Researcher: The target is a type II toxin-antitoxin system RelE/ParE family toxin from Pseudomonadota: MSYELVFDPRALKEWRKLGETIKVQLKKKLFEVLKNPKIEANRLREFPNCYKIKLRTSGYRLIYQVQDEKVTVFVIAIGQRDSEKVYKNTQKRIGTY

The starting nanobody, numbered sequentially rather than by an antibody scheme, is: EVQLVESGGGLVQPGGSLRLSCAASGFTVSSYEMSWVRQAPGKGLEWIGRIDKSGTTDYNPSLKSLVTISRDNSKNTLYLQMNSLRAEDTATYYCARDSEEGDQLRIIWGQGTTVTVSS

Backbone model:
Amino acid sequence: MSYELVFDPRALKEWRKLGETIKVQLKKKLFEVLKNPKIEANRLREFPNCYKIKLRTSGYRLIYQVQDEKVTVFVIAIGQRDSEKVYKNTQKRIGTY
Amino acid sequence: EVQLVESGGGLVQPGGSLRLSCAASGFTVSSYEMSWVRQAPGKGLEWIGRIDKSGTTDYNPSLKSLVTISRDNSKNTLYLQMNSLRAEDTATYYCARDSEEGDQLRIIWGQGTTVTVSS
């Protein structure tokens, strides 16, 4: 069974600003996540059912929530790790769901 | 079942040329935006370029002079022509089908074909 990939509108804007090489790197990891999205090593304890994808060289992070009832991987935020902005945006956006 | 199968990789000398193929099944290639991507040993994925539904191509500026993407709709096949190959072009090459449908992104990847550029 494969999960659907859905974006928060604000995360979709962040996605569309990414360079194509960053996008393909994230797409490859997302392809694997959609098959098995609950990878314990990547779980974020601060947020319910949330996980991260990291691009080590570029420093980008993508935060997603697994929504089992909808069979959905929901992308909450994308950003570079060096500003903490991706985690602040995740906290803010989760509060609005 | 939707599938992408790359072929045409192998050993080629520096300065040589090579054409890679990506055979699609389960969908029509001209109905989707299609991309080529590569990964050199020990490196991250690098986007090469894409061809949209209308046949318009767009390339990574660093590779633009070396590559050409095309398709043959009668064979449901995507191609990557590479010229003036260098050792740094040694990589596994993948084709991919990307589509955005509103707030959804659907991703299909091939298994890759390996190109080695060596004397």
């Amino acid at each position: 069974m494969s999960y659907e990939l859905v974006f928060d509108p604000r995360a979709l804007k962040e996605w569309r600003k990414l360079g194509e090489t960053i996008k393909v790197q994230l797409k490859k990891k997302l392809f694997e996540v959609l098959k098995n999205p609950k990878i314990e090593a990547n779980r974020l304890r601060e947020f319910p059912n949330c996980y991260k994808i990291k691009l080590r060289t570029s420093g980008y992070r993508l935060i997603y929530q697994v929504q089992d009832e909808k069979v959905t991987v929901f992308v909450i935020a994308i950003g570079q790790r060096d500003s903490e902005k991706v985690y602040k945006n995740t906290q803010k956006r989760i509060g609005t769901y | 079942e939707v599938q992408l199968v790359e072929s045409g990789g192998g050993l080629v000398q520096p300065g040589g040329s090579l054409r890679l193929s990506c055979a699609a099944s389960g969908f029509t290639v001209s109905s989707y935006e299609m991309s080529w991507v590569r990964q050199a040993p020990g490196k991250g994925l690098e986007w090469i370029g894409r061809i949209d539904k209308s046949g318009t191509t767009d390339y990574n500026p660093s590779l633009k002079s070396l590559v050409t993407i095309s398709r043959d709709n009668s064979k449901n096949t995507l191609y990557l022509q590479m010229n003036s190959l260098r050792a740094e072009d040694t990589a596994t090459y993948y084709c991919a089908r990307d589509s955005e449908e509103g707030d959804q992104l659907r991703i299909i990847w091939g298994q890759g074909t390996t190109v080695t550029v060596s004397s």

How does it sit?

Modeller: The structures, and every verdict on whether binding rises, falls or holds, are computed rather than measured. The binder's framework residues Val37, Leu45, Trp47 and Trp109 cover the target's helical stretch from Glu20 to Phe31. In CDR3, Leu105 nestles among target Leu5, Phe7, Trp15 and Lys27, Ile107 rests on target Lys27 and Phe31, and Asp103 pairs its backbone with that of target Phe7. Salt bridges join binder Arg50, Asp98, Glu100 and Arg106 to target Glu20, Lys27, Arg16 and Glu4, respectively.

Researcher: What happens with Asp98 to Gln, Glu100 to Asn and Leu105 to Met in the binder?

Modeller: Predicted affinity is far lower than for the start. The variant removes the charges that paired with target Lys27 and Arg16 and alters a hydrophobic contact. It has no reliable placement, and no single substitution can be blamed.

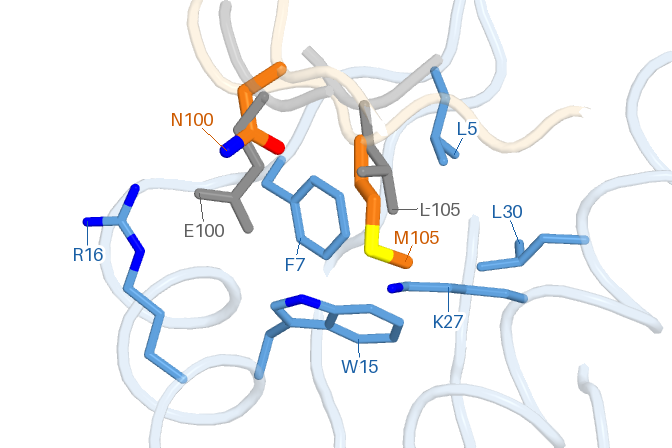
Leu105 to Met and Glu100 to Asn, overlaid on the starting pose near target Phe7, Trp15 and Arg16, with old side chains gray, new ones orange and target residues blue. Dashes in these pictures mark polar contacts in a single prediction; the text follows the consensus of the predictions, so the two can differ.

Researcher: And Arg50 to Ala, Asp103 to Met and Leu105 to Met?

Modeller: This variant also has far lower predicted affinity. Alanine cannot keep the salt bridge to target Glu20, but the pose is too uncertain to show what either methionine does.

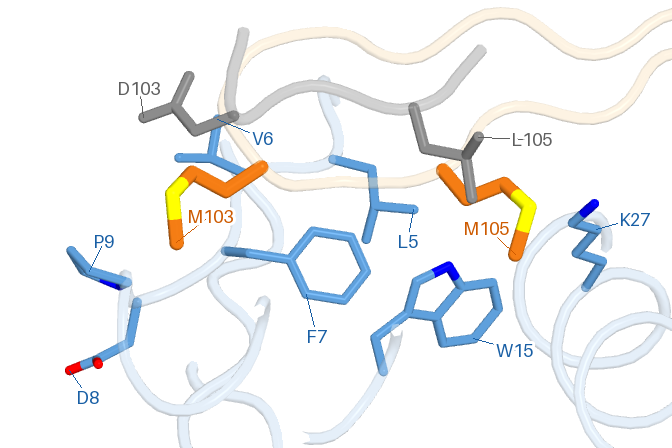
Leu105 to Met and Asp103 to Met, overlaid on the starting pose near target Val6, Phe7 and Trp15.

Researcher: What about Asp103 to Asn alone?

Modeller: Predicted affinity is higher, making this the current lead. Asn103 gives up packing against target Val6 but keeps the backbone pairing with Phe7 and adds a side-chain hydrogen bond to that residue's backbone. An amide can donate a hydrogen bond where a carboxylate cannot, which may explain the gain. Binder Ile107 also picks up target Leu5 and Leu30, while Asp98 loses its packing against target Lys27.

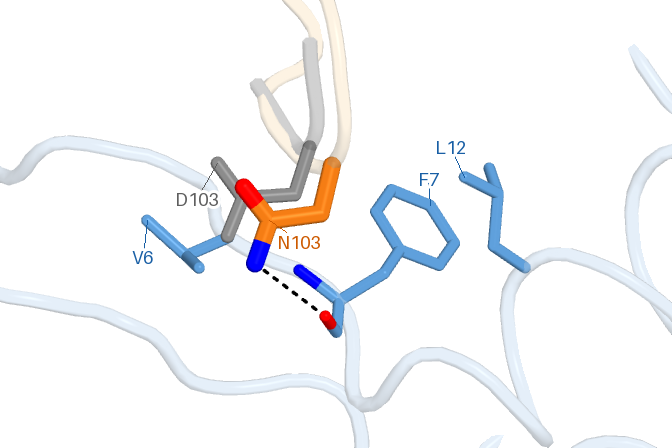
Asp103 to Asn beside target Val6, Phe7 and Leu12.

Researcher: On that design, what does Gln104 to Val do?

Modeller: It gives higher predicted affinity and joins the current lead. Glutamine only grazes target Glu4, Leu5 and Val6, whereas valine packs against Glu4. Valine also favors an extended backbone, which plausibly suits a position alongside a target strand.

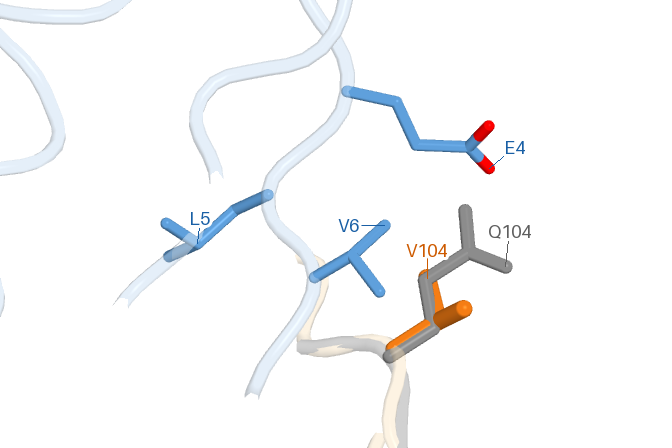
Gln104 to Val beside target Glu4, Leu5 and Val6.

Researcher: How does Asp98 to Ser fare?

Modeller: Predicted affinity is lower. The salt bridge to target Lys27 disappears, and serine merely brushes target Phe31. The binder shifts: its Glu33 takes up Lys27, while its Val37 and Leu45 leave target Val24. Asp98 may therefore help position the framework.

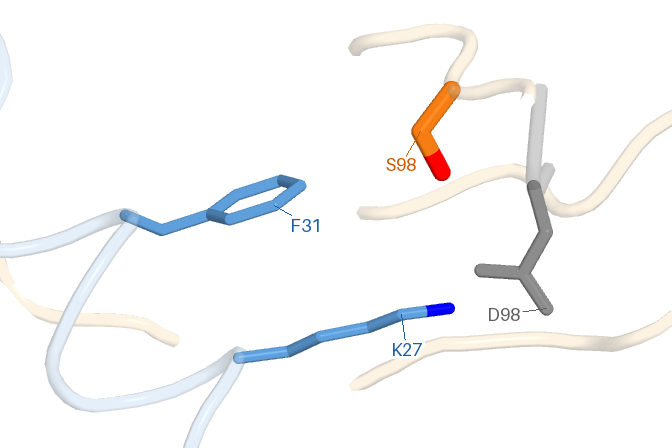
Asp98 to Ser near target Lys27 and Phe31.

Researcher: And Asp98 to Glu?

Modeller: That leaves predicted affinity far lower. The salt bridge to target Lys27 survives, but binder Trp47 and Trp109 lose their packing against target Val24 and Lys28, respectively. Perhaps accommodating the longer side chain disturbs the framework's fit on the helix.

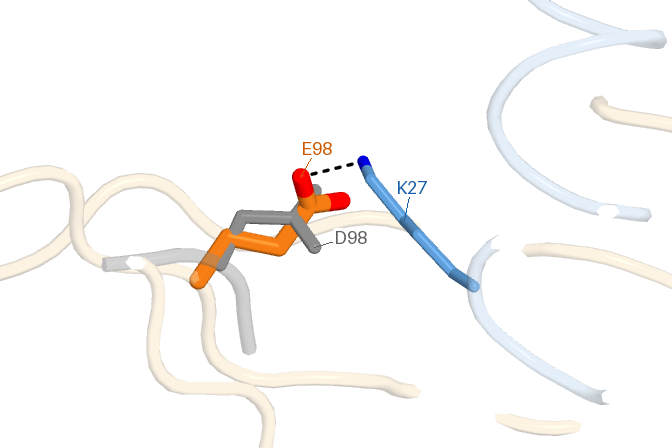
Asp98 to Glu beside target Lys27.

Researcher: What about Arg50 to Lys, Glu100 to Leu and Arg106 to Tyr together?

Modeller: Predicted affinity is higher, and all three enter the current lead. Lys50 keeps the salt bridge to target Glu20. Glu100, which in the preceding lead hydrogen-bonds to target Trp15, gives way to a leucine lying against target Leu12. Tyr106 replaces the salt bridge to target Glu4 with a hydrogen bond. The new hydrophobic contact may help, but the credit cannot be divided.

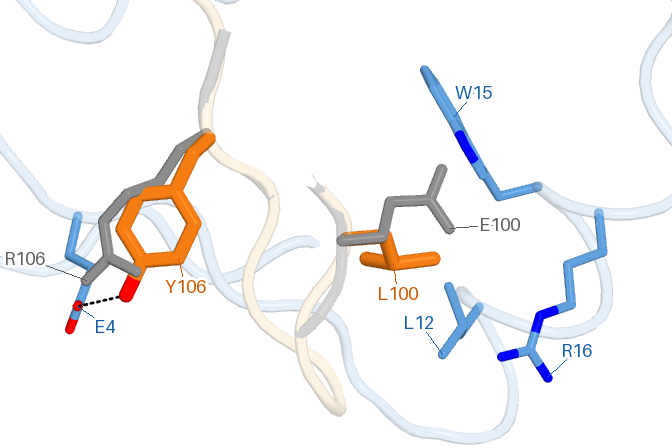
Glu100 to Leu and Arg106 to Tyr with target Glu4, Leu12, Trp15 and Arg16.

Researcher: What does Leu105 to Ile do?

Modeller: Predicted affinity comes out far lower. Isoleucine keeps the backbone hydrogen bond to target Leu5 and the packing against Leu5, Phe7 and Trp15, and binder Ile107 even gains contacts. These contacts do not explain the loss.

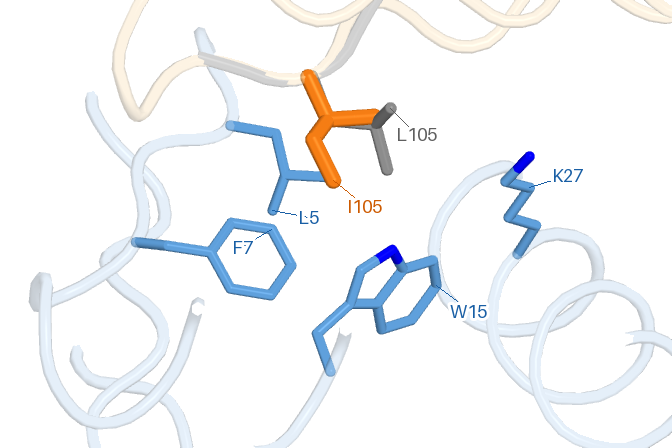
Leu105 to Ile among target Leu5, Phe7, Trp15 and Lys27.

Researcher: And Leu105 to Tyr?

Modeller: The variant has lower predicted affinity. Tyrosine retains leucine's contacts and also reaches target Lys27, so touching more residues need not mean a better fit. The ring may suit this hydrophobic patch less well than leucine's shape does.

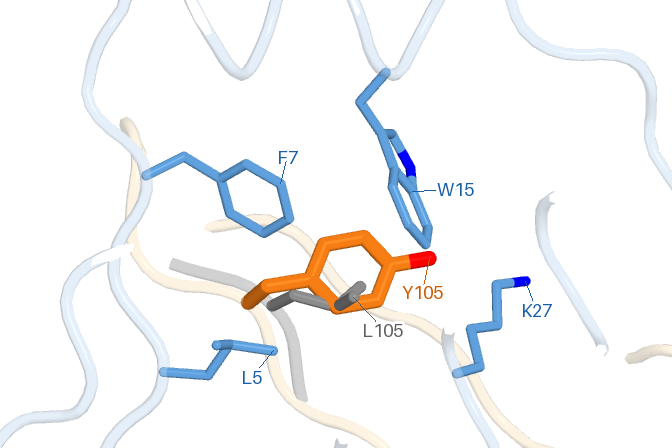
Leu105 to Tyr among target Leu5, Phe7, Trp15 and Lys27.

Researcher: How about Asp98 to Thr?

Modeller: Predicted affinity is about the same, so the current lead keeps aspartate. Both residues pack against target Lys27, and threonine offers a hydrogen bond in place of the salt bridge. This suggests the charge is dispensable if a compact polar side chain still engages that lysine, which serine fails to do in its variant.

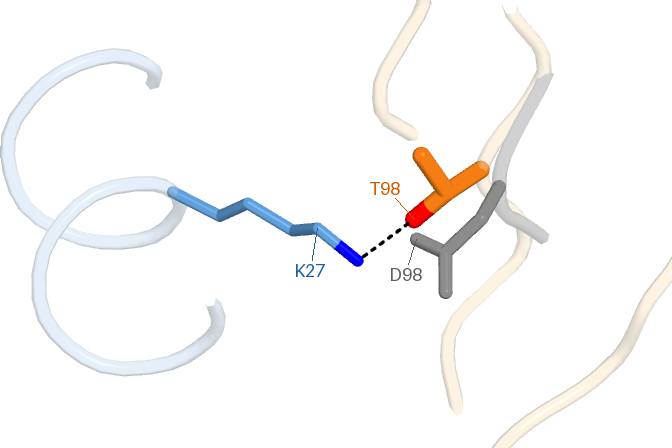
Asp98 to Thr beside target Lys27.

Researcher: What follows from Asn103 to Gly?

Modeller: Much lower predicted affinity. The backbone pairing with target Phe7 remains, but the side-chain hydrogen bond goes. That loss probably matters, and glycine may also make the loop floppier.

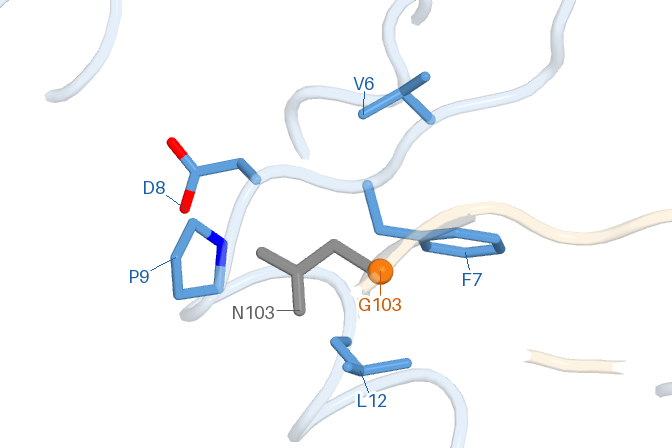
Asn103 to Gly near target Val6, Phe7, Asp8 and Pro9.

Researcher: And Asp98 to Leu, Leu100 to Glu and Asn103 to Gly combined?

Modeller: Predicted affinity is far lower here too. The side chains that engaged target Lys27, Leu12 and Phe7 are all replaced, and no dependable pose emerges. The glycine is costly alone, but this variant cannot show each substitution's share.

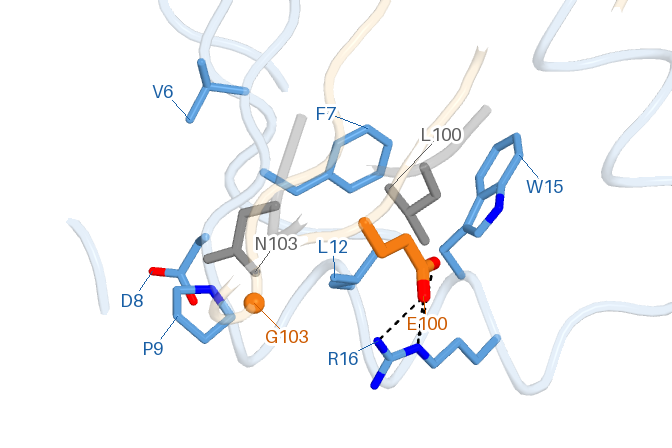
Asn103 to Gly and Leu100 to Glu near target Phe7, Leu12, Trp15 and Arg16.

Researcher: What about Ile107 to Thr?

Modeller: Against the current lead, predicted affinity is far lower. The smaller, more polar threonine holds target Phe31 but loses Lys27. Although some new contacts form elsewhere, binder Lys50 loses its salt bridge to target Glu20, Leu100 leaves target Leu12, and Asn103 loses its backbone pairing with target Phe7. Isoleucine seems to help seat the wider interface.

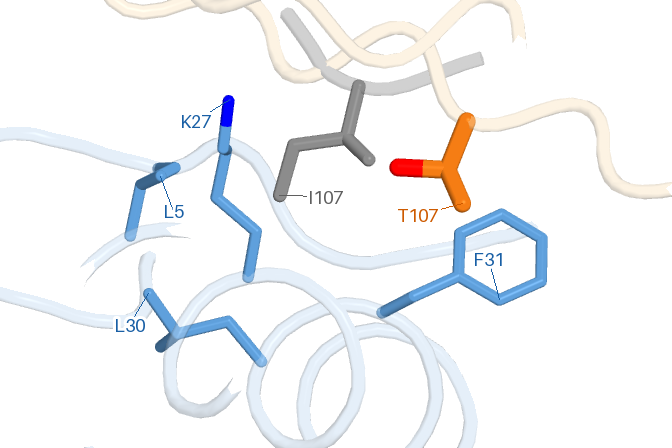
Ile107 to Thr among target Leu5, Lys27, Leu30 and Phe31.

Researcher: How do Asp98 to Ser, Leu105 to Asp and Tyr106 to Phe fare?

Modeller: Together they give far lower predicted affinity. With no trustworthy pose, only chemistry offers reasons: Asp105 would bring a charge into a hydrophobic patch, Ser98 cannot form a salt bridge with target Lys27, and Phe106 lacks a hydroxyl for target Glu4. Any of these could contribute.

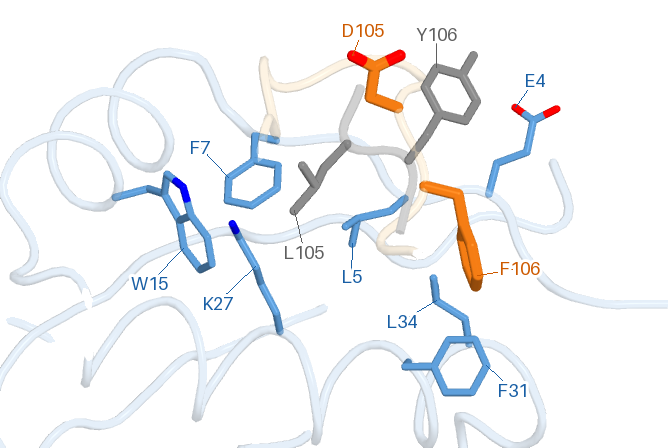
Leu105 to Asp and Tyr106 to Phe near target Glu4, Leu5, Phe7 and Trp15.

Researcher: What about Asn103 to Asp, restoring the starting residue?

Modeller: Predicted affinity is much lower. As with glycine, the backbone pairing with target Phe7 persists while the side-chain hydrogen bond vanishes. Since aspartate is nearly the same size as asparagine, this points to the amide as the useful feature.

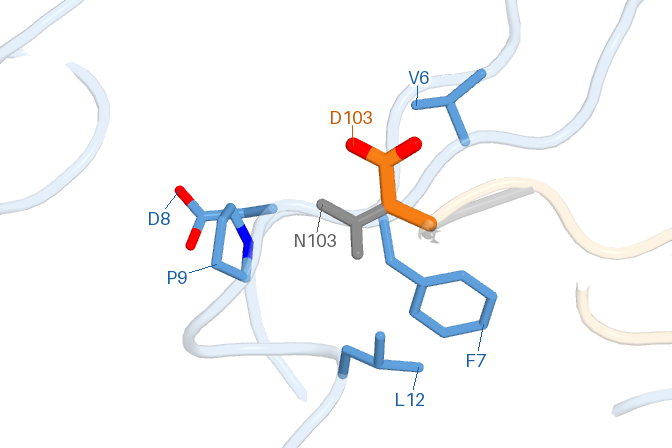
Asn103 to Asp near target Val6, Phe7, Asp8 and Pro9.

Researcher: And Val104 to Tyr?

Modeller: Predicted affinity is essentially unchanged, and valine stays. In the current lead it only skims target Glu4, Leu5 and Val6. Tyrosine lies against Glu4 and Val6, but that added contact brings no evident benefit.

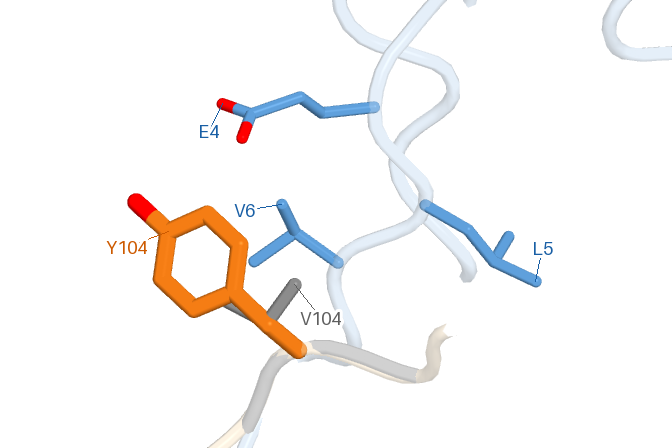
Val104 to Tyr beside target Glu4, Leu5 and Val6.

Researcher: What does Asp98 to Leu do alone?

Modeller: It makes predicted affinity far lower. Leucine can offer target Lys27 neither a salt bridge nor a side-chain hydrogen bond. That is a plausible cause, though the variant's placement is too uncertain to confirm it.

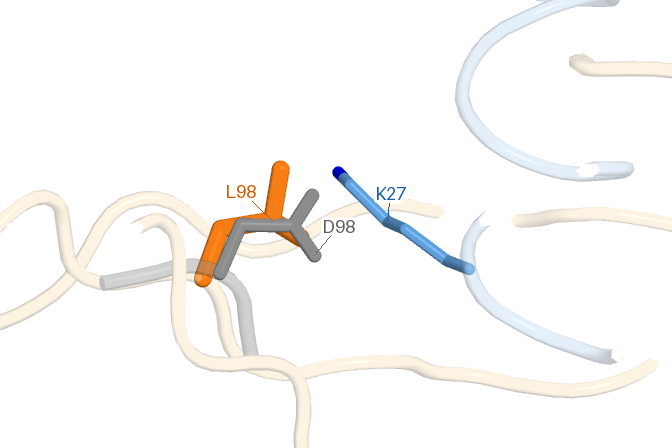
Asp98 to Leu, overlaid on the earlier design's pose beside target Lys27.

Researcher: And Leu105 to Phe?

Modeller: Predicted affinity is far lower. Like tyrosine, phenylalanine keeps the contacts with target Leu5, Phe7 and Trp15 and adds Lys27. A preference for leucine's shape would fit, but the contacts do not show why this ring costs more than tyrosine's.

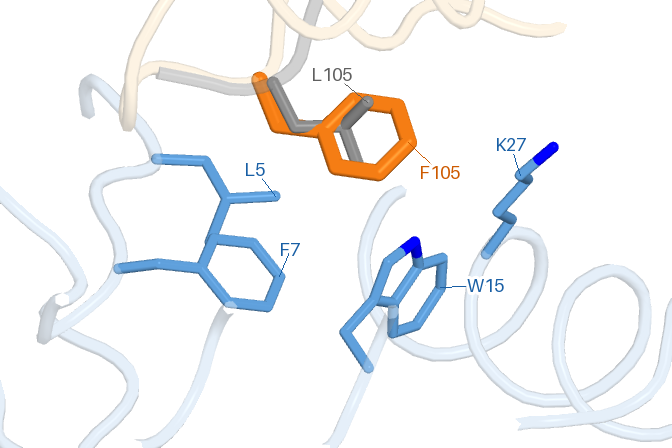
Leu105 to Phe among target Leu5, Phe7, Trp15 and Lys27.

Researcher: Which design ranks best overall?

Modeller: The one carrying Arg50 to Lys, Glu100 to Leu, Asp103 to Asn, Gln104 to Val and Arg106 to Tyr. Its predicted affinity is far higher than the start's, and its interface is modelled with confidence. Its sequence is: EVQLVESGGGLVQPGGSLRLSCAASGFTVSSYEMSWVRQAPGKGLEWIGKIDKSGTTDYNPSLKSLVTISRDNSKNTLYLQMNSLRAEDTATYYCARDSLEGNVLYIIWGQGTTVTVSS

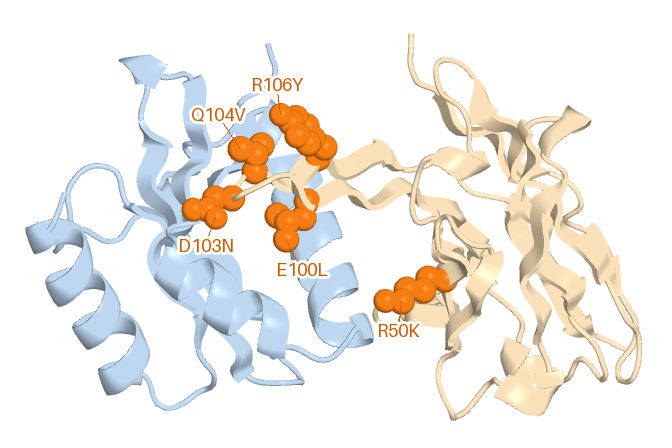
The whole final complex, with the target pale blue, the binder pale orange and side chains that differ from the start as orange spheres.

Researcher: What does this target want from a binder?

Modeller: The predictions favor a CDR3 that pairs its backbone with the target strand at Leu5 and Phe7, while framework Val37, Leu45, Trp47 and Trp109 cover the helix around target Val24 and Lys28. On the binder, they favor asparagine at 103 for its extra hydrogen bond, leucine at 105 for the hydrophobic patch, isoleucine at 107 against target Lys27 and Phe31, and aspartate or threonine at 98 to engage that lysine. Position 104 accepts valine or tyrosine, while Lys50, Leu100 and Tyr106 are supported only as a set.

They disfavor isoleucine or aromatic rings at 105, glycine or aspartate at 103, threonine at 107, and serine, glutamate or leucine at 98. Keeping the charge at 98 or the hydrophobic character at 105 is not enough, as length and shape appear to matter too.